# Tuning a minibinder against an AsnC family transcriptional regulator

The target is an AsnC family transcriptional regulator from Pseudomonadota.

Target sequence: MSKPVDNPARKIDSFDRAILRILQKDNKTPQRQIAEAVNLSAAAVQRRIAAMESAGVILRNVALIDPYAIPLTITSVVEVRLHDERVATVDAAKALFRETPEVQQCYYVTGGISFVLVIVTSDVRAYEALTRRLFAENDYIESYRSLIALDRVKADTSIIIP

Starting binder: DDVEEGLRRVRRAISFVFHVLHEVIEAARRNAGNIEGVSIVLEWKRHRDGDDVSFTLTLTVRDSEGNVYELTLYYDDRGNFRLVFRQ

Predicted structure:
């Protein structure tokens, strides 16, 4: 096993931040247009974007899809309690939720519950089958409480870039 | 068996509630101002003392006049099943 390389994560500067703000609004913005907006050459913008992708500052490029267009008609916010918070139990739950496509988001939280999930399924039958597989069939799950969303008012991965 | 029969009852109850929810949402969209709010809460719990499981589904509707209606469906794997309506 090789030792970790002494290669710290790329420190982002004000130019990198300006590029990120543009990309987060429209990832198809031409690099020349970005360059003009941030006062850099197009080559410099390209290098900075490549560096941020390599360093994991930019995780990946994907399309955002409207679930209703598919359609996926059920969205639920789910509070989950584990019967204990031992590392092995928590890691098993994290792995399960991470690998489950219908789990759109998963947060390990404080405040007297273990996880908050956002689950998206095509219909009632799919939702029931999923809750059986994720919760009823897993002994380490103590309880869950589902809050059915009436509307997806804002389901955005954008972040503030100060 | 008892587990499979319990699961079938849960599936029917969930299907019914989602059908009702769908109709309530559509009615609210068509009839703005008559329905002020809808809440659907599903709670499932495994009791540590054994293999007991309980499920609760609560639908709450508030109309434009401030009336609150609550429908609660409860079942467990000991054969208890309750449907309660409150106004």
């Amino acid at each position: 096993m090789s030792k970790p390389v002494d290669n710290p994560a790329r420190k982002i500067d004000s130019f990198d931040r300006a590029i990120l703000r543009i990309l987060q609004k429209d990832n198809k913005t031409p690099q020349r247009q970005i360059a003009e907006a941030v006062n850099l050459s197009a080559a410099a913008v390209q290098r900075r974007i490549a560096a941020m992708e390599s360093a994991g500052v930019i995780l990946r490029n994907v399309a955002l899809i409207d679930p209703y267009a598919i359609p996926l008609t059920i969205t639920s916010v789910v509070e989950v309690r584990l019967h204990d918070e031992r590392v092995a139990t928590v890691d098993a739950a994290k792995a399960l939720f991470r690998e489950t496509p219908e789990v759109q988001q998963c947060y390990y939280v404080t405040g007297g519950i273990s996880f908050v999930l956002v689950i998206v399924t095509s219909d009632v039958r799919a939702y029931e089958a999923l809750t059986r597989r994720l919760f009823a069939e897993n002994d380490y799950i103590e309880s869950y409480r589902s809050l059915i969303a009436l509307d997806r008012v804002k389901a955005d991965t954008s972040i503030i870039i100060p | 068996d008892d587990v499979e029969e319990g699961l079938r009852r849960v599936r029917r109850a969930i299907s019914f509630v989602f059908h009702v929810l769908h109709e309530v949402i559509e009615a609210a969209r068509r009839n703005a101002g008559n329905i002020e709010g809808v809440s659907i809460v599903l709670e499932w719990k495994r009791h540590r003392d054994g293999d007991d499981v309980s499920f609760t589904l609560t639908l709450t509707v508030r109309d434009s006049e401030g009336n609150v209606y609550e429908l609660t469906l409860y079942y467990d794997d000991r054969g208890n099943f309750r449907l309660v309506f409150r106004q």

Every structure here is computed, and every verdict on binding comes from those models rather than from measurement.

## The binder's first helix and its surroundings

Give me a call on H22→D: keep, cut, or indifferent?

Prediction: keep; modelled binding improves. In the binder's first helix, H22 has no steady contact with the target, whereas D22 rests against target V124. Meanwhile, binder V41 and L42 stop packing against target L147 and S146. The helix may sit more favorably, though aspartate is no obvious chemical partner for valine. This mutant becomes the baseline.

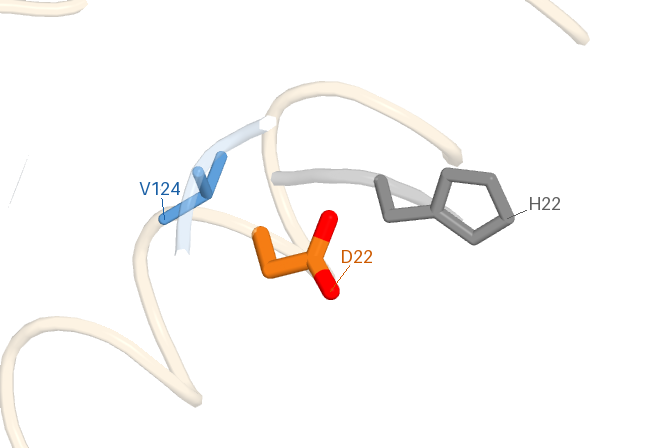
H22→D beside target V124, with the old binder overlaid on the new pose, the old side chain gray, the new one orange and target residues blue. In every panel, a dashed line is a polar contact in that particular model; the text counts only contacts that most of the models share.

Does V68→I/E70→Q improve binding, or is it a liability?

Prediction: neither; it's about neutral. Both positions lie on the binder's third strand and make no steady target contact before or after. Adding a carbon and removing a charge there seem to matter little, and the baseline stays.

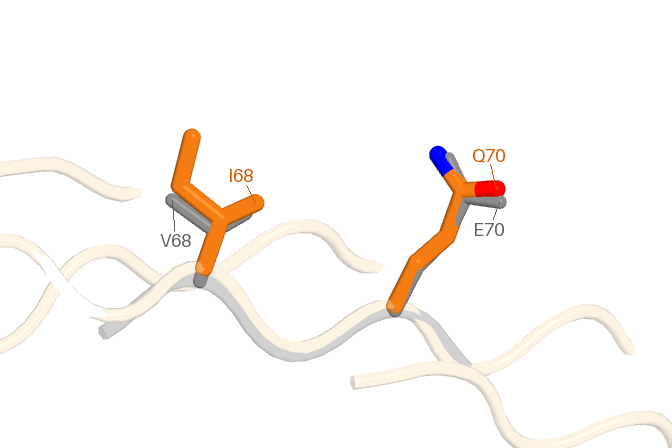
V68→I/E70→Q, with no target residue close enough to draw.

Tell me whether F18→I/K45→R affects how the binder binds the target.

Prediction: it seems to; binding weakens in the model. The helix residue F18 lies against target V124, Y127 and E128. Isoleucine trades Y127 for R125, giving up an aromatic pairing. On the binder's first strand, R45 keeps lysine's contact with target S143 and adds a salt bridge to E142, but comes close to the target's like-charged R81. Either swap could be responsible, and both are dropped.

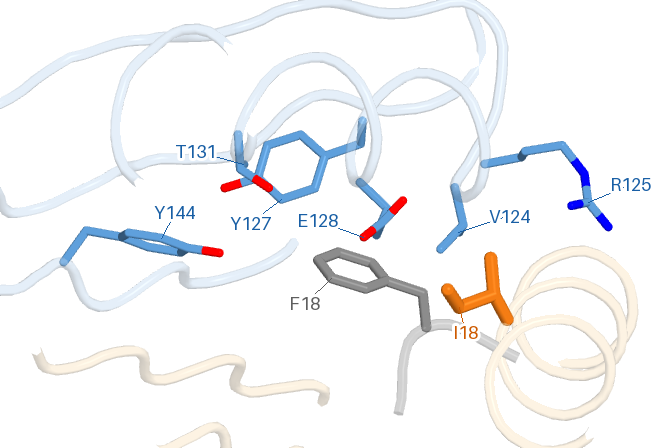
F18→I among target V124, R125, Y127, E128, T131 and Y144.

L7→K/V68→T: keep or toss, binding-wise?

Prediction: keep; computed binding improves. Neither position 7 in the helix nor position 68 on the third strand has a steady target contact, with old or new residues, so the contacts don't explain the gain. Both swaps make a greasy side chain polar, which might suit the binder's own fold. They join the baseline together.

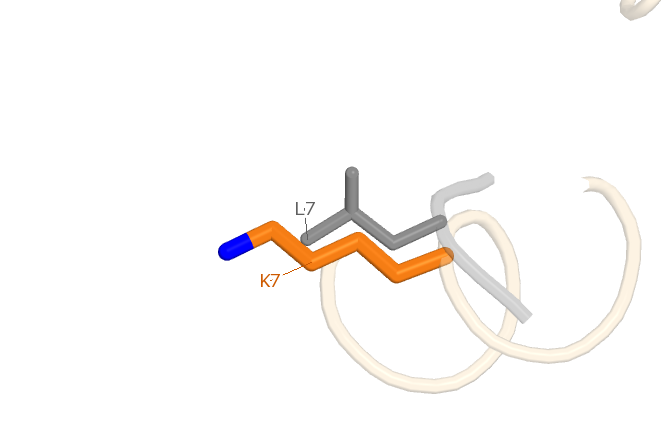
L7→K, with no target residue near enough to show.

Does the binder bind the target better with S15→H?

Prediction: no, about the same. The helix residue S15 only grazes target E128. The larger histidine brushes both R125 and E128, apparently too lightly to matter. Serine stays in the baseline.

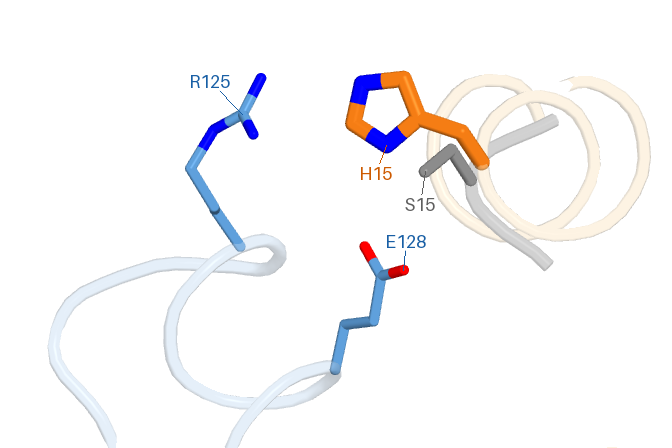
S15→H next to target R125 and E128.

## Where the helix and first strand meet the target

Give me a call on L21→F/L42→F: keep, cut, or indifferent?

Prediction: cut; modelled binding worsens sharply. In the helix, L21 lightly touches target V124 and I148, while F21 retains only the brush with V124. On the strand, F42 preserves the backbone hydrogen bond to target S146 and also packs against that residue. Two bulky rings may crowd the space between helix, strand and target, though their effects can't be separated here.

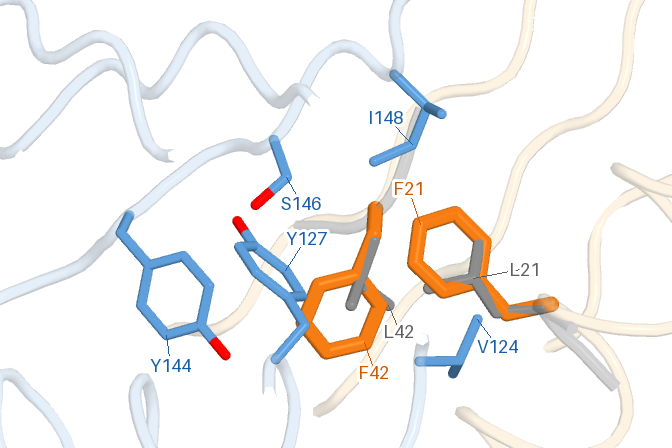
L21→F/L42→F with target V124, Y127, Y144, S146 and I148.

Does L21→M improve binding, or is it a liability?

Prediction: it's a liability. Where leucine just grazes target V124 and I148, methionine presses against both and reaches Y127. That fuller contact brings no benefit, suggesting that this spot has little room for a side chain longer than leucine. The baseline keeps L21.

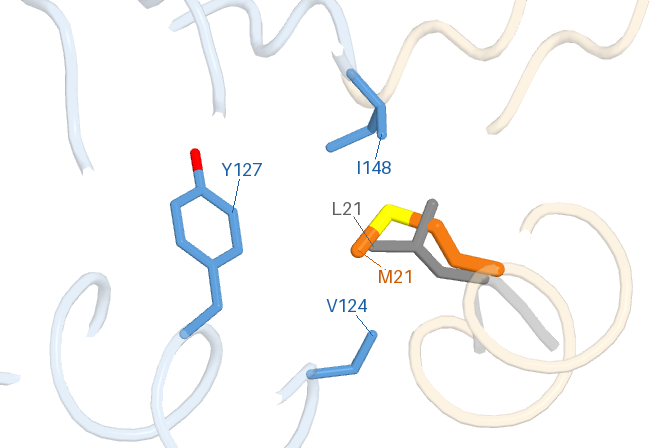
L21→M alongside target V124, Y127 and I148.

Tell me whether R29→V/K45→R affects how the binder binds the target.

Prediction: it seems to; computed binding weakens. R29, farther along the helix, donates a hydrogen bond to the backbone of target T73. A valine side chain cannot do that, and V29 has no steady target contact. R45 again touches target S143 and pairs with E142 while approaching the positive R81. The lost bond and the repulsion are both plausible costs, and neither swap is kept.

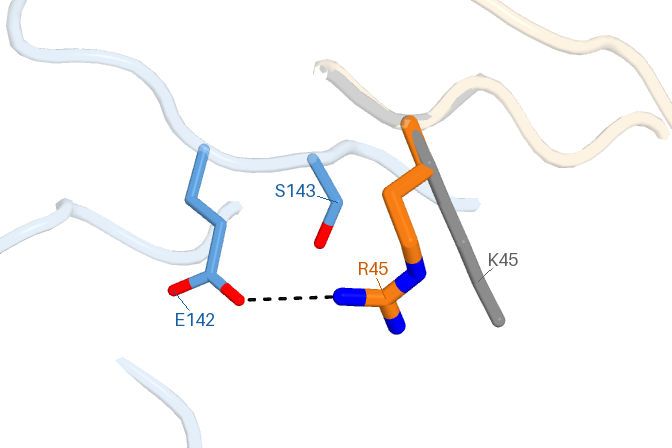
K45→R near target E142 and S143.

V41→L: keep or toss, binding-wise?

Prediction: toss; binding is expected to worsen. V41 sits on the binder strand that pairs with the target's, resting against target R145. Leucine keeps that contact and adds L147, so lost contacts aren't the explanation. Valine branches close to the backbone and generally favors strands more than leucine does, which may matter more than reach.

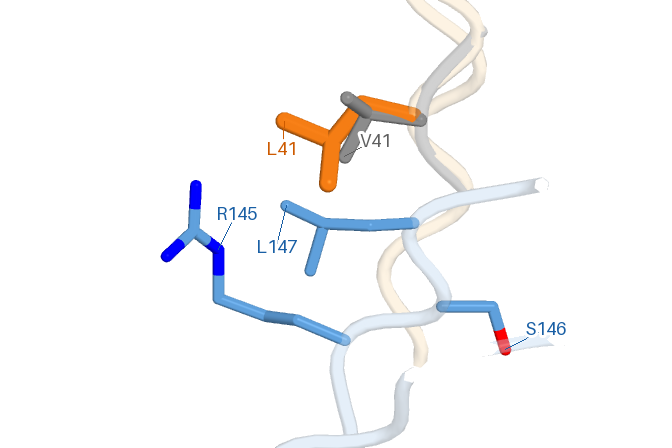
V41→L opposite target R145, S146 and L147.

Does the binder bind the target better with L21→V/R48→Q?

Prediction: no, about the same. V21 settles against target V124 and loses leucine's faint touch on I148. On the strand, Q48 gives up arginine's contact with target H83. Elsewhere, binder D22 gains a hydrogen bond to the V124 backbone but nears the target's negative D123, and binder E43 loses its salt bridge to R145. Gains and losses may cancel. A smaller residue at 21 looks tolerable in this pairing, but the baseline is unchanged.

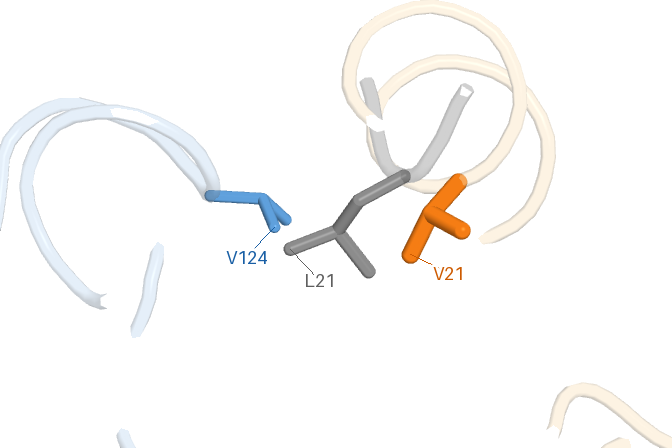
L21→V beside target V124, with the old binder superimposed on the new pose.

## The face toward target V124 and Y127

Give me a call on F18→N/I40→N: keep, cut, or indifferent?

Prediction: cut; modelled binding is far worse. In the baseline, F18 covers target V124, Y127 and E128, while the strand residue I40 lies against target I148 and hydrogen-bonds to it backbone to backbone. With both asparagines, the model cannot place the binder reliably, so there are no new contacts to read. Small polar groups are probably poor substitutes on these largely hydrophobic patches, though the loss can't be pinned on either swap.

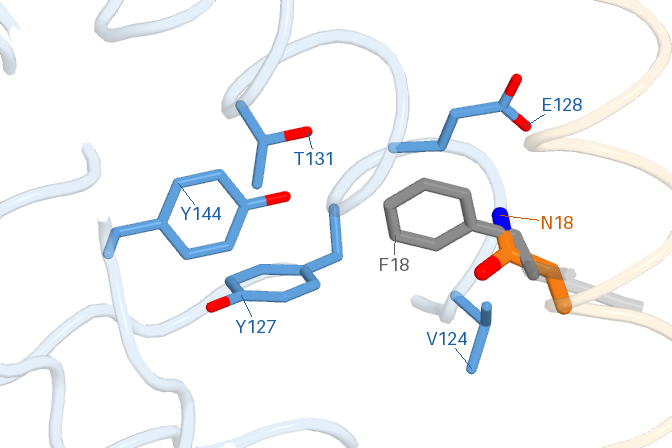
F18→N, with the mutant laid onto the earlier design's pose, among target V124, Y127, E128, T131 and Y144.

Does D22→H improve binding, or is it a liability?

Prediction: neither; it's roughly neutral. This swap restores the starting residue, and histidine now leans on target V124 just as aspartate does. The earlier gain therefore seems to depend on the surrounding design, perhaps on how the helix sits, more than on a negative charge. D22 stays.

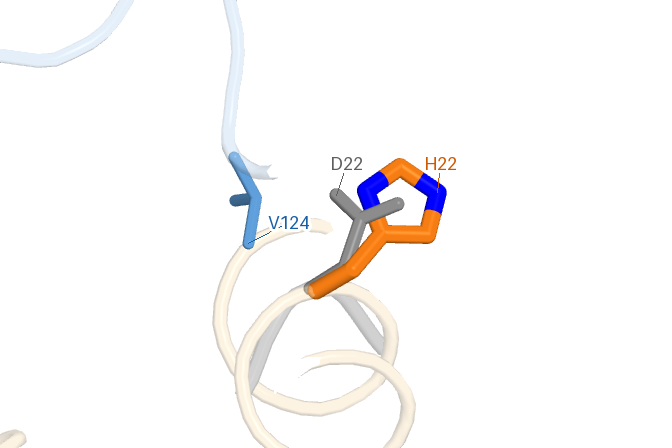
D22→H next to target V124.

Tell me whether F18→I/R48→H affects how the binder binds the target.

Prediction: it seems to; computed binding weakens greatly. I18 again keeps target V124 and E128, picks up R125 and loses Y127. H48 lacks arginine's contact with target H83. Every mutant that replaces F18 has fared worse, which points to the aromatic ring, although each carries a second swap. The baseline holds.

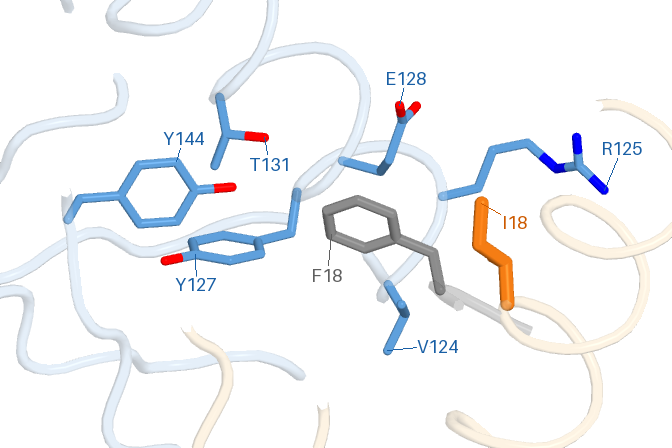
F18→I surrounded by target V124, R125, Y127, E128, T131 and Y144.

## The edges of the interface

E26→Q/H47→Y: keep or toss, binding-wise?

Prediction: keep; modelled binding improves. Position 26 in the helix and position 47 on the first strand have no steady target contact in either design. However, binder W44 now also packs against target F135. Tyrosine is a good strand former and might steady this stretch, or removing the glutamate's charge might help, but any effect looks indirect. Both swaps enter the baseline.

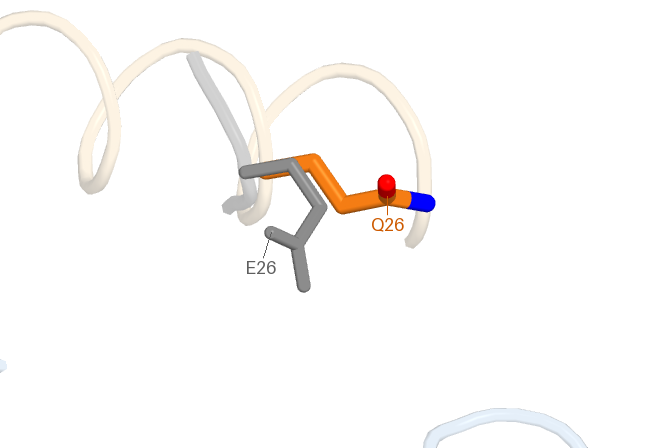
E26→Q, with no target residue within drawing range.

Does the binder bind the target better with V38→W/K45→H?

Prediction: no, worse. In the loop before the first strand, the much larger W38 meets target L150, just as valine does. H45 retains target S143 and adds E142, but is mostly uncharged where lysine is positive. Extra bulk or lost charge could be the cost; the contacts don't settle it. Both swaps are discarded.

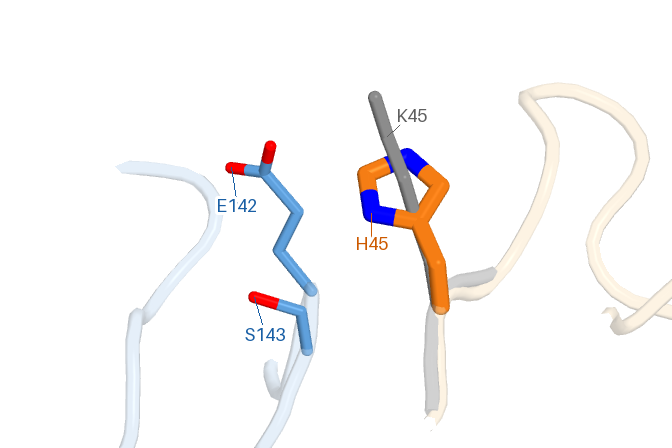
K45→H beside target E142 and S143.

Give me a call on S15→H/S64→P: keep, cut, or indifferent?

Prediction: keep; computed binding improves. In this baseline S15 hydrogen-bonds to target E128, and H15 does the same. Position 64, in a binder loop, has no steady target contact as serine or proline. Elsewhere, binder R46 and R48 engage target D139 and V41 regains L147, while the E43 salt bridge to R145 and the W44 contact with F135 disappear. Proline may stiffen the loop, but S15→H was neutral only on an earlier baseline, so neither swap can claim sole credit. Both are carried forward.

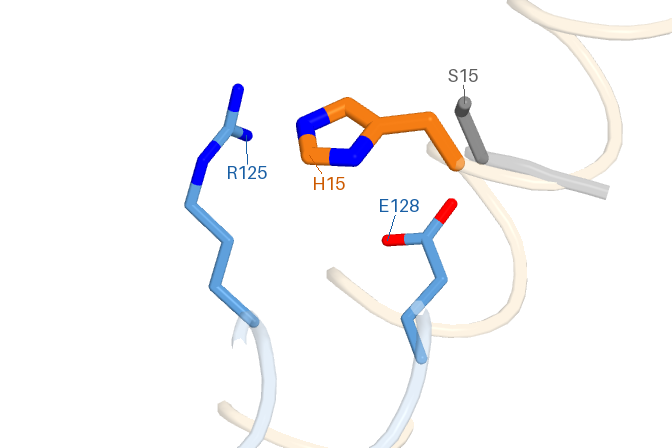
S15→H near target R125 and E128.

## The whole interface

That mutant is the best design overall, predicted to bind far better than the start and with a confidently modelled interface. It carries L7→K/S15→H/H22→D/E26→Q/H47→Y/S64→P/V68→T.

Final binder: DDVEEGKRRVRRAIHFVFHVLDEVIQAARRNAGNIEGVSIVLEWKRYRDGDDVSFTLTLTVRDPEGNTYELTLYYDDRGNFRLVFRQ

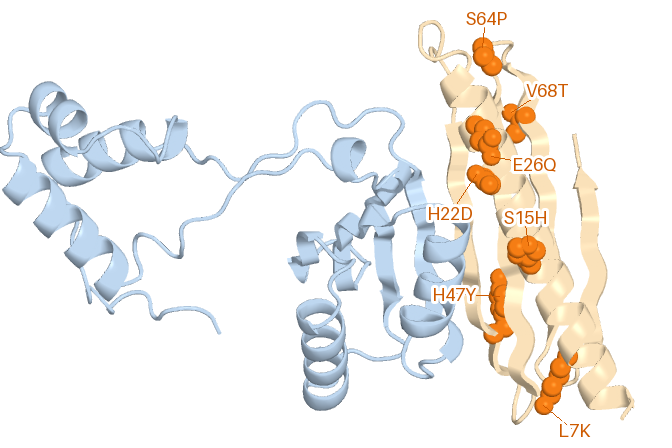
The final complex, with the target pale blue, the binder pale orange and side chains that differ from the start as orange spheres.

## What this target wants

The predictions favor a binder that pairs a strand with the target's own. Binder I40, L42, W44 and R46 form backbone hydrogen bonds with target I148, S146, Y144 and E142, respectively. Their neighbors and side chains fill out the fit: a hydrophobic residue at 40 against I148, a compact valine at 41, and a large aromatic at 44 against A136, I141 and Y144. R46 reaches the target backbone at A136, N138 and I141 and forms a salt bridge with D139. W44 and R46 were never swapped, so their case rests on contacts alone.

On the binder's helix, the models favor aromatic F18 against target V124 and Y127, a modest aliphatic residue at 21, and a hydrogen-bonding one at 15 facing E128. Position 22 accepts aspartate or histidine in the later design. Binder I25 covers target I74 and I148, R29 bonds to the T73 backbone, and I35 and V38 in the loop meet L150.

The predictions argue directly against methionine at 21 and leucine at 41, both of which add contact yet fare worse. Paired swaps also warn against replacing F18, R29 or K45, making 40 polar, or putting large rings at 21, 38 or 42. What they favor is preserving this core and exploring around it, since most of the retained swaps lie at positions with no steady target contact.